An arginine on a helix near the N terminus marks the site on the target, a post-transcriptional regulator from Bacillaceae. Around it lie the N-terminal loop, several lysines and prolines, and a second loop from later in the chain. The binder is an antibody Fv, examined as a ranked series of variants. All structures and binding effects are computational predictions, and none comes from experiment.

Target sequence: MEKQHPYQRYFIKVKPVLRNKVEELRLLGLGDVNENEVWECLVTKKWKKPDVDIHIHEIVQDILTLSNSQYMTYKTIEAYKAPNLFKELSSEDLNQLLKD

Starting design: VH: QVQLVQSGAEVKKPGASVKVSCKGSGYTFDILIMHWVRQAPGQRLEWIGEIFPSYGLAKYNQKFKGRVTLTVDISASTAYMELSSLRSEDTAVYYCARDLNTSQSALGIWGQGTLVTVSS VL: DVVMTQSPLSLPVTPGEPASISCRSSQSLLLFDENSGLNWYLQKPGQSPQLLIYGVSNRASGVPDRFSGSGSGTDFTLKISRVEAEDVGVYYCMQTLETPPTFGQGTKVEIK

Modelled complex:
């Protein structure tokens, strides 16, 4: 069961912005992407230390400024967390990838 | 099975404080929002606030800001609501309720309620 | 705060008959093209509230399919297709779109 994020109540309110970002990423060739995956990317990478006084426009800004490369780095790291029978990365290698 | 068990009834005088506990079991306590809701006699339900245990963050109904404090003890799987400067209008049954994590703020699991009576 | 207004406030019903409860919000709960943030609870006599419907129309786990929710914007309805004796209690709607979340006054359903 995934940890419930303090910004989750805004998900419904910003869903059209997420939808626009998904279309942007799909136009850039990332066809296997949906609103939940973009949201989880932000939860995992951008919103590790949420602000209880966050404003909705700040959440919107974070969605809109998420770059293709930031999203791809996230997806690459998530792929390494899946079972990989042929390769295991060291802690240093994984930390280097997460610096983006 | 998921359960929320609250502390027993309290009788307080105006100006005092009360601290109600809510012990969760049957789920991972620190990953879901705990809400607090009250119901005064003959009145509608009223949301007090919520706490995000793993983040240590609480958000309050402005009506109660300054008088209410929400805390958790993760190791004890227990949430607390403390209400200070009690008035007779604070007489109510106080509930803890766990979020279902549906992004709809659906309160799917409720404690049994704690009656707090404020009288001189 | 968003004011939630229920009608009727008292609803005597005959077992086996349908029942309908209305909930109206003081501002639209329509966010873009989606309705959200409208939940329904039943508080049976002597019990804590229990969730029936979330997100306008989704039944919570274990809720019989005789319960259904519908509505959009400012007007929402809970329907019980065939009232059972166990359905007595006070029904509340709740909006969660705006902070603070707010509840209706309740509709007391009684069996004749």

Binder residues are labelled HC (heavy chain) or LC (light chain), and unlabelled residues belong to the target. Numbering is sequential along each chain and follows no antibody scheme. Each round is compared with the baseline, the best design so far. The first baseline is the starting design, which cannot be placed reliably on the target.

## Round 1: HC Y55Q

HC Y55Q is computed to be unfavorable. It replaces an aromatic ring in CDR-H2 with a flexible polar side chain. Neither design has a dependable pose, so contacts cannot explain the result.

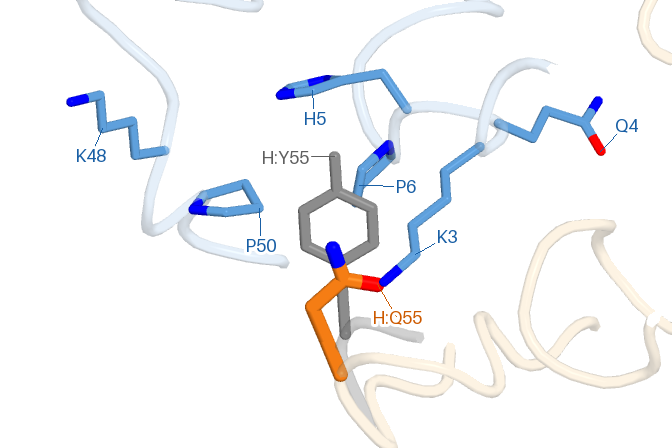
HC Y55Q is shown with the old side chain in gray, the new one in orange, and target residues, including His5, Pro6 and Pro50, in blue. Each close-up shows one of several predicted models, with close polar atoms joined by dashes; some don't hold up in repeat predictions, and the text doesn't count them.

## Round 2: HC L32Q

HC L32Q is predicted to weaken binding. This CDR-H1 position trades a hydrophobic side chain for an amide of similar size. The loss of nonpolar surface may matter, but the placement remains too uncertain to tell.

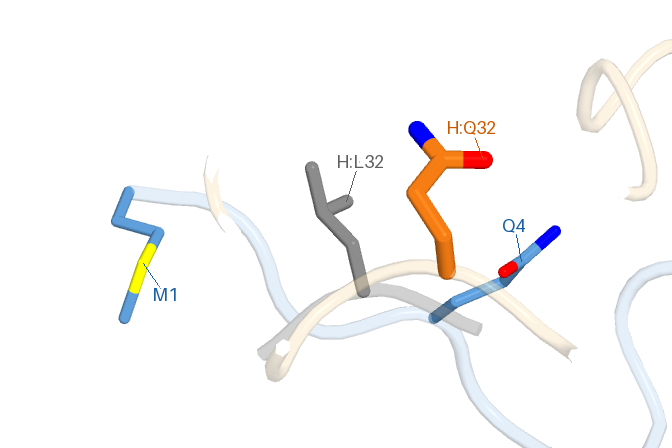
HC L32Q is shown with target Met1 and Gln4.

## Round 3: HC I33L + S54E

The pair HC I33L + S54E is computed to be unfavorable. One substitution moves a side-chain branch in CDR-H1, and the other adds negative charge to CDR-H2. No reliable contacts are available, and the two effects cannot be separated. The starting design remains the baseline.

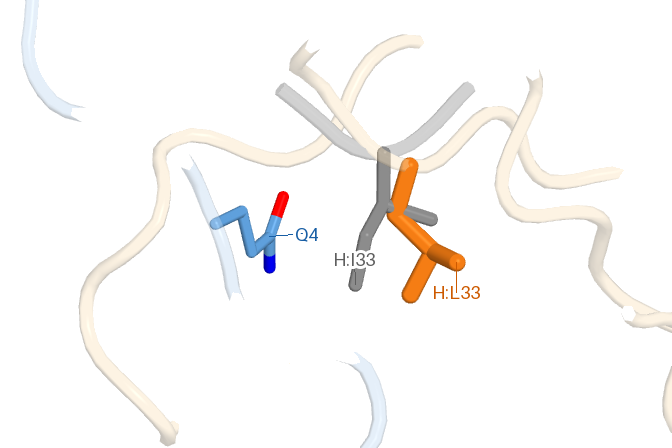
HC I33L is shown with target Gln4.

## Round 4: HC L32Y

With HC L32Y, the modelled interface improves greatly. The Fv now takes a defined pose, in which HC Tyr32 rests against Met1 at the tip of the target's N-terminal loop. Aromatic rings pair well with methionine, and the broad ring plausibly offers a surface that neither leucine nor glutamine supplies. The substitution enters the baseline.

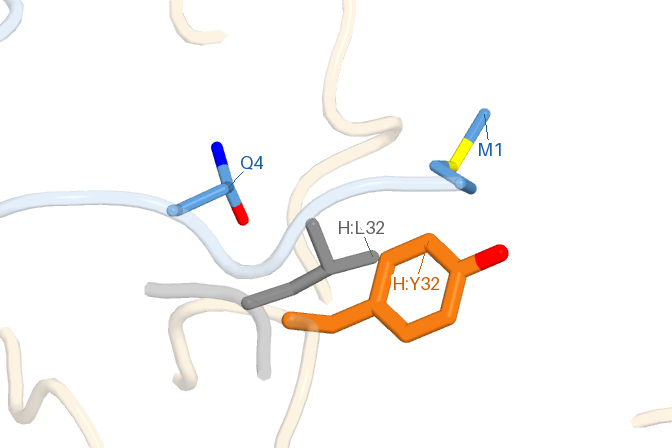
HC L32Y appears with target Met1 and Gln4.

## Round 5: HC F52Y

The modelled interface deteriorates with HC F52Y. In CDR-H2, HC Phe52 lies across Gln4, His5 and Pro6, whereas the tyrosine keeps only His5 and Pro6. HC Lys59 also stops packing against Pro6, and Arg9 loses hydrogen bonds from HC Ser105 and the LC Thr96 backbone.

A new salt bridge from LC Glu34 to Arg19 and contact between LC Ser36 and Ile12 do not compensate. The added hydroxyl may fit poorly and shift the neighboring loops, and the baseline keeps phenylalanine.

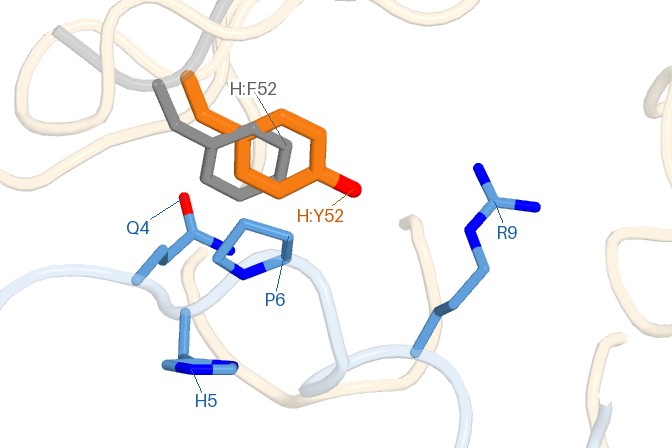
HC F52Y is drawn with target Gln4, His5, Pro6 and Arg9.

## Round 6: LC F32Y

LC F32Y is predicted to strengthen binding. The CDR-L1 ring still sits against Lys13 and Pro16 on the target helix, and its new hydroxyl forms a hydrogen bond to the Lys13 backbone. This gain appears to outweigh the loss of the bond between HC Ser105 and Arg9. The chemical change matches that of round 5, but here the hydroxyl finds a partner while the ring keeps its packing. The variant becomes the baseline.

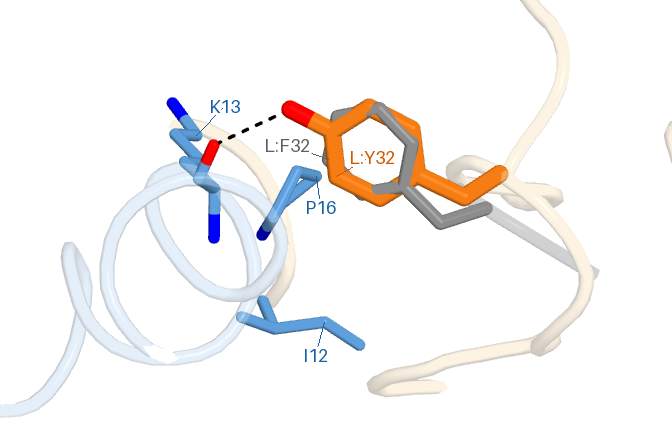
LC F32Y is shown with target Ile12, Lys13 and Pro16.

## Round 7: HC Y55W

HC Y55W is computed to be strongly unfavorable. In the baseline, HC Tyr55 touches His5, Pro6 and Pro50, spanning the N-terminal segment and the later loop. With tryptophan, the Fv can no longer be positioned reliably. Since glutamine also fares worse in round 1, the position seems to suit an aromatic ring of moderate size.

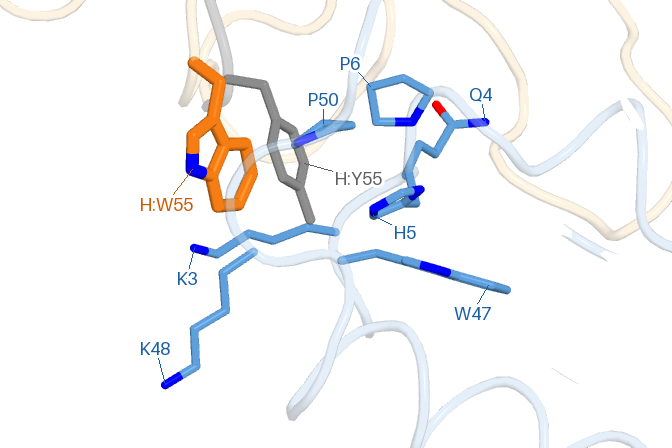
HC Y55W is laid onto the earlier design's pose, with target residues including His5, Pro6, Trp47 and Pro50.

## Round 8: HC I33A + S105P

With HC I33A + S105P, the modelled interface improves. HC Ala33 gives up the isoleucine's packing against Gln4 but keeps its backbone hydrogen bond to that residue. In CDR-H3, HC Pro105 lies against Arg9, which the serine only grazes.

Arg9 also gains contact with HC Phe52 and a salt bridge to HC Asp99, while HC Asp30 pairs with Lys3. The contact between HC Ile31 and Lys3 is lost, as is the LC Thr96 backbone bond to Arg9. Proline may steady the loop around the arginine, and alanine may let the surfaces settle closer, but neither is tested alone. Both are carried forward.

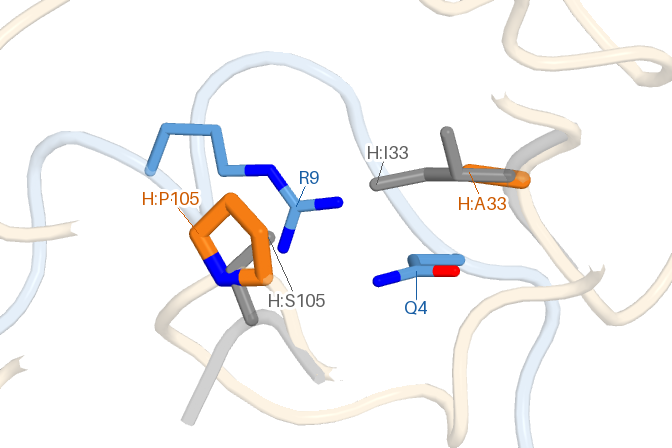
HC I33A + S105P is shown with target Gln4 and Arg9, the old binder laid onto the new pose.

## Round 9: HC S54T + L57I

HC S54T + L57I leaves predicted binding about the same. HC Thr54 meets Lys3 as the serine does, and HC Ile57 covers the same nonpolar patch of Pro6, Pro50 and Val52 as the leucine. These conservative CDR-H2 substitutions appear tolerated, but they are not retained.

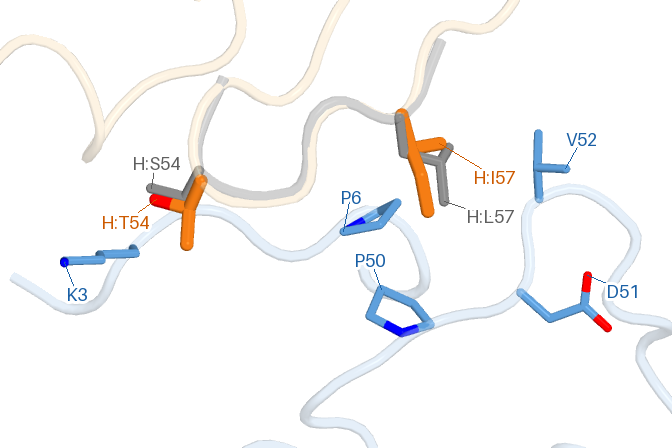
HC S54T + L57I is drawn with target Lys3, Pro6, Pro50, Asp51 and Val52.

## Round 10: HC Y32Q + K59V

HC Y32Q + K59V is predicted to weaken binding substantially. In the baseline, HC Tyr32 contacts Met1 and HC Lys59 donates a hydrogen bond to the Pro6 backbone. The variant adopts a different pose, with HC Gln32 just brushing Lys13 and Ile56, and HC Val59 against Pro16. Removing both the ring and the donor probably undermines the original arrangement, although the share of each is unknown.

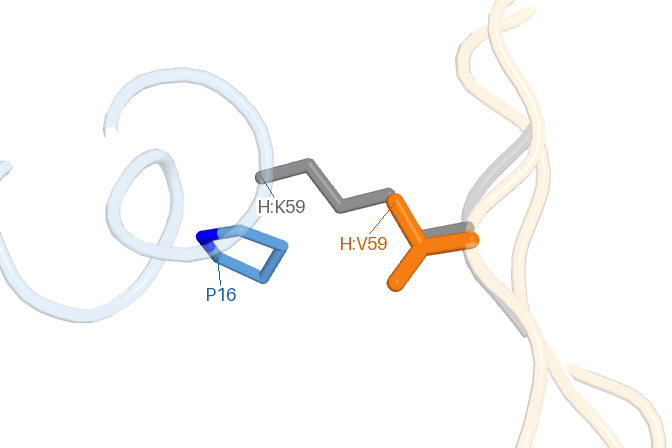
HC K59V is shown with target Pro16, the old binder laid onto the new pose.

## Round 11: HC D30T + S103F

HC D30T + S103F is computed to be roughly neutral. HC Thr30 loses the aspartate's salt bridge and scarcely reaches Lys3. HC Phe103 preserves the serine's backbone bond to Arg9 and its contact with Phe11, and adds packing against Gln8, while HC Gln104 leaves Ile12. Gains and losses may cancel, or each may be small. The baseline is unchanged.

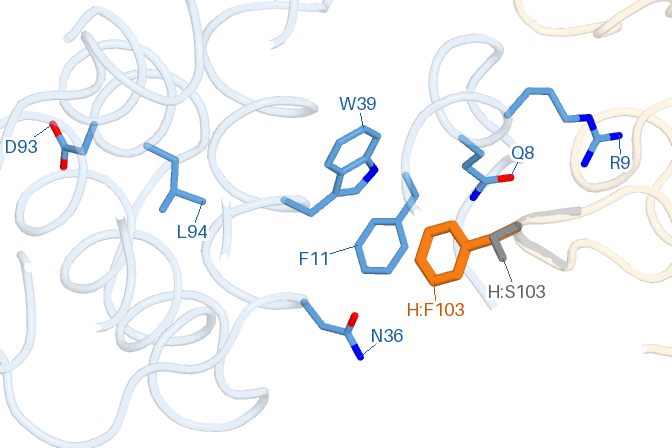
HC S103F appears with target residues including Gln8, Arg9 and Phe11.

## Round 12: LC E34W

LC E34W makes little difference to predicted binding. LC Glu34 forms salt bridges with Lys15 and Arg19, whereas the tryptophan lies against both residues and Pro16. Long basic side chains offer nonpolar surface as well as charge, so packing plausibly replaces the ion pairs at little cost. The baseline keeps glutamate.

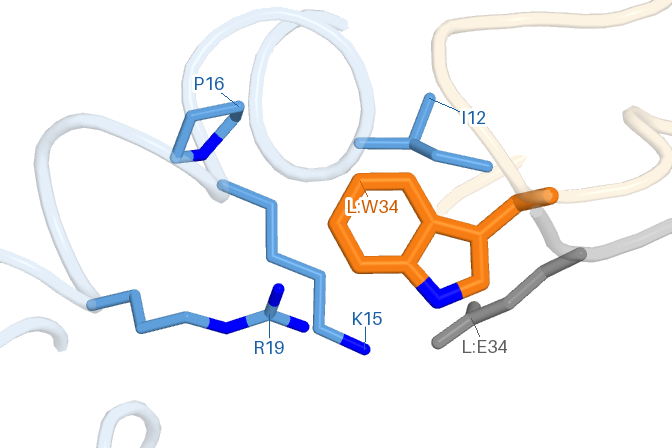
LC E34W is shown with target Ile12, Lys15, Pro16 and Arg19.

## Round 13: HC F52T

With HC F52T, the modelled interface deteriorates sharply. The baseline's HC Phe52 contacts Gln4, His5, Pro6 and Arg9, and the threonine variant yields no trustworthy pose. A short, branched side chain probably cannot span this surface. Together with round 5, the result suggests a need for an aromatic ring without a polar tip.

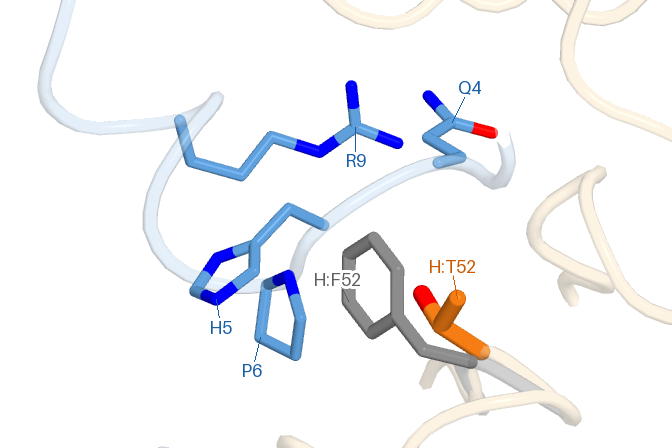
HC F52T is laid onto the earlier design's pose, with target Gln4, His5, Pro6 and Arg9.

## Round 14: HC D99W

HC D99W is computed to be highly unfavorable. HC Asp99 in CDR-H3 touches and hydrogen-bonds to Gln4 and forms a salt bridge with Arg9, whereas tryptophan offers only packing against Gln4 and Gln8. HC Asp30 also loses its salt bridge to Lys3, HC Phe52 leaves Arg9, and HC Asn101 leaves Met1.

New contacts from HC Ile31 to Lys3, and from HC Thr102 to Lys3 and Gln4, do not offset these losses. Unlike the acid in round 12, this one appears to fill a polar role that bulk cannot replace.

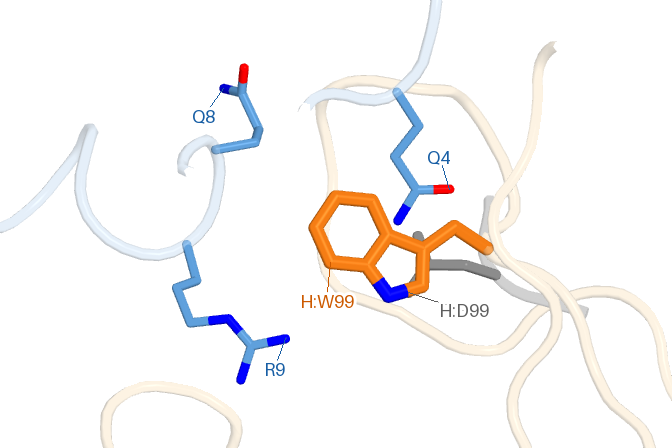
HC D99W is drawn with target Gln4, Gln8 and Arg9.

## Round 15: HC N101R + P105E

HC N101R + P105E is predicted to weaken binding greatly. HC Arg101 keeps the asparagine's contact with Gln4 and its bond to the Glu2 backbone, but it leaves Met1 and now bonds to Gln8 through its own backbone. HC Glu105 exchanges the proline's packing for a salt bridge with Arg9.

Elsewhere, HC Ile31 gains Lys3 and HC Ser103 gains Ile12. However, HC Tyr32 leaves Met1, HC Phe52 leaves Arg9, and the HC Asp30 salt bridge to Lys3 breaks. HC Lys59 also comes close to the like-charged Arg9. The new ion pair seems too little to repay this disruption, which cannot be assigned to either substitution alone.

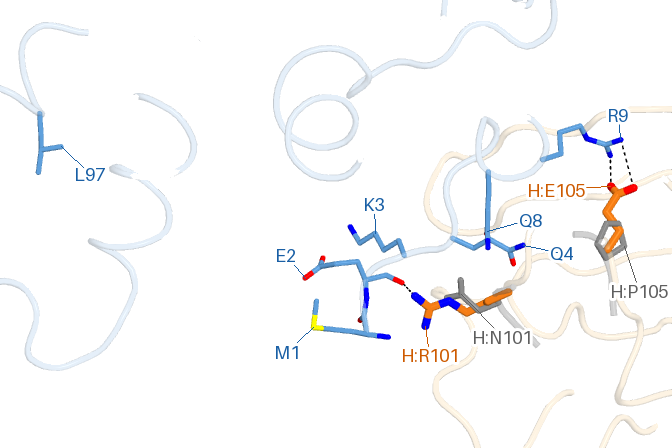
HC N101R + P105E is shown with target residues including Met1, Glu2, Gln4, Gln8 and Arg9.

## Final design and target preferences

The best design overall is the round 8 variant, carrying HC L32Y + I33A + S105P and LC F32Y. It ranks far above the starting design, and its interface is predicted with confidence.

Final design: VH: QVQLVQSGAEVKKPGASVKVSCKGSGYTFDIYAMHWVRQAPGQRLEWIGEIFPSYGLAKYNQKFKGRVTLTVDISASTAYMELSSLRSEDTAVYYCARDLNTSQPALGIWGQGTLVTVSS VL: DVVMTQSPLSLPVTPGEPASISCRSSQSLLLYDENSGLNWYLQKPGQSPQLLIYGVSNRASGVPDRFSGSGSGTDFTLKISRVEAEDVGVYYCMQTLETPPTFGQGTKVEIK

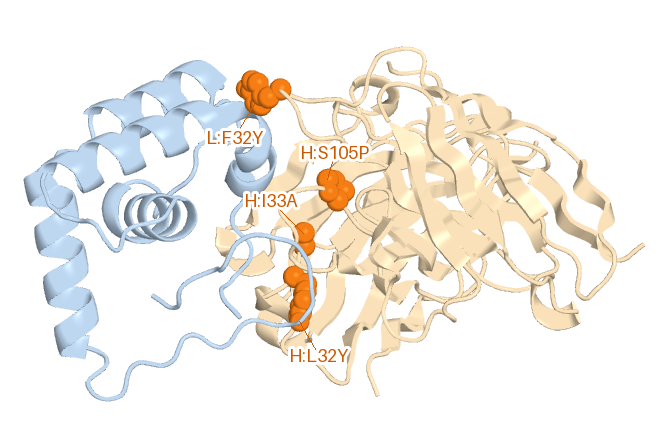
The whole final complex is shown with the target in pale blue, the binder in pale orange, and side chains that differ from the start as orange spheres.

The predictions favor a binder that surrounds Arg9 with both charge and packing: acids at HC Glu50 and HC Asp99, and rings at HC Phe52 and HC Pro105. Along the N-terminal loop, they favor HC Tyr32 against Met1 and a compact polar HC Asn101, with backbone hydrogen bonds to Gln4 from HC Ile31, HC Ala33 and HC Thr102. HC Ala33 and HC Pro105 are supported only as a pair.

The patch around Pro6 and Pro50 suits HC Tyr55 and a branched aliphatic side chain at HC position 57, with HC Lys59 bonding to the Pro6 backbone. Farther along the helix, LC Tyr32 supplies both a ring and a hydroxyl for Lys13, while LC position 34 accepts either glutamate or tryptophan.

The predictions disfavor tyrosine or threonine at HC position 52, tryptophan or glutamine at HC position 55, glutamine at HC position 32, and tryptophan in place of HC Asp99. Added bulk or charge is best avoided where it disturbs the modelled contacts around Met1, Gln4 and Arg9.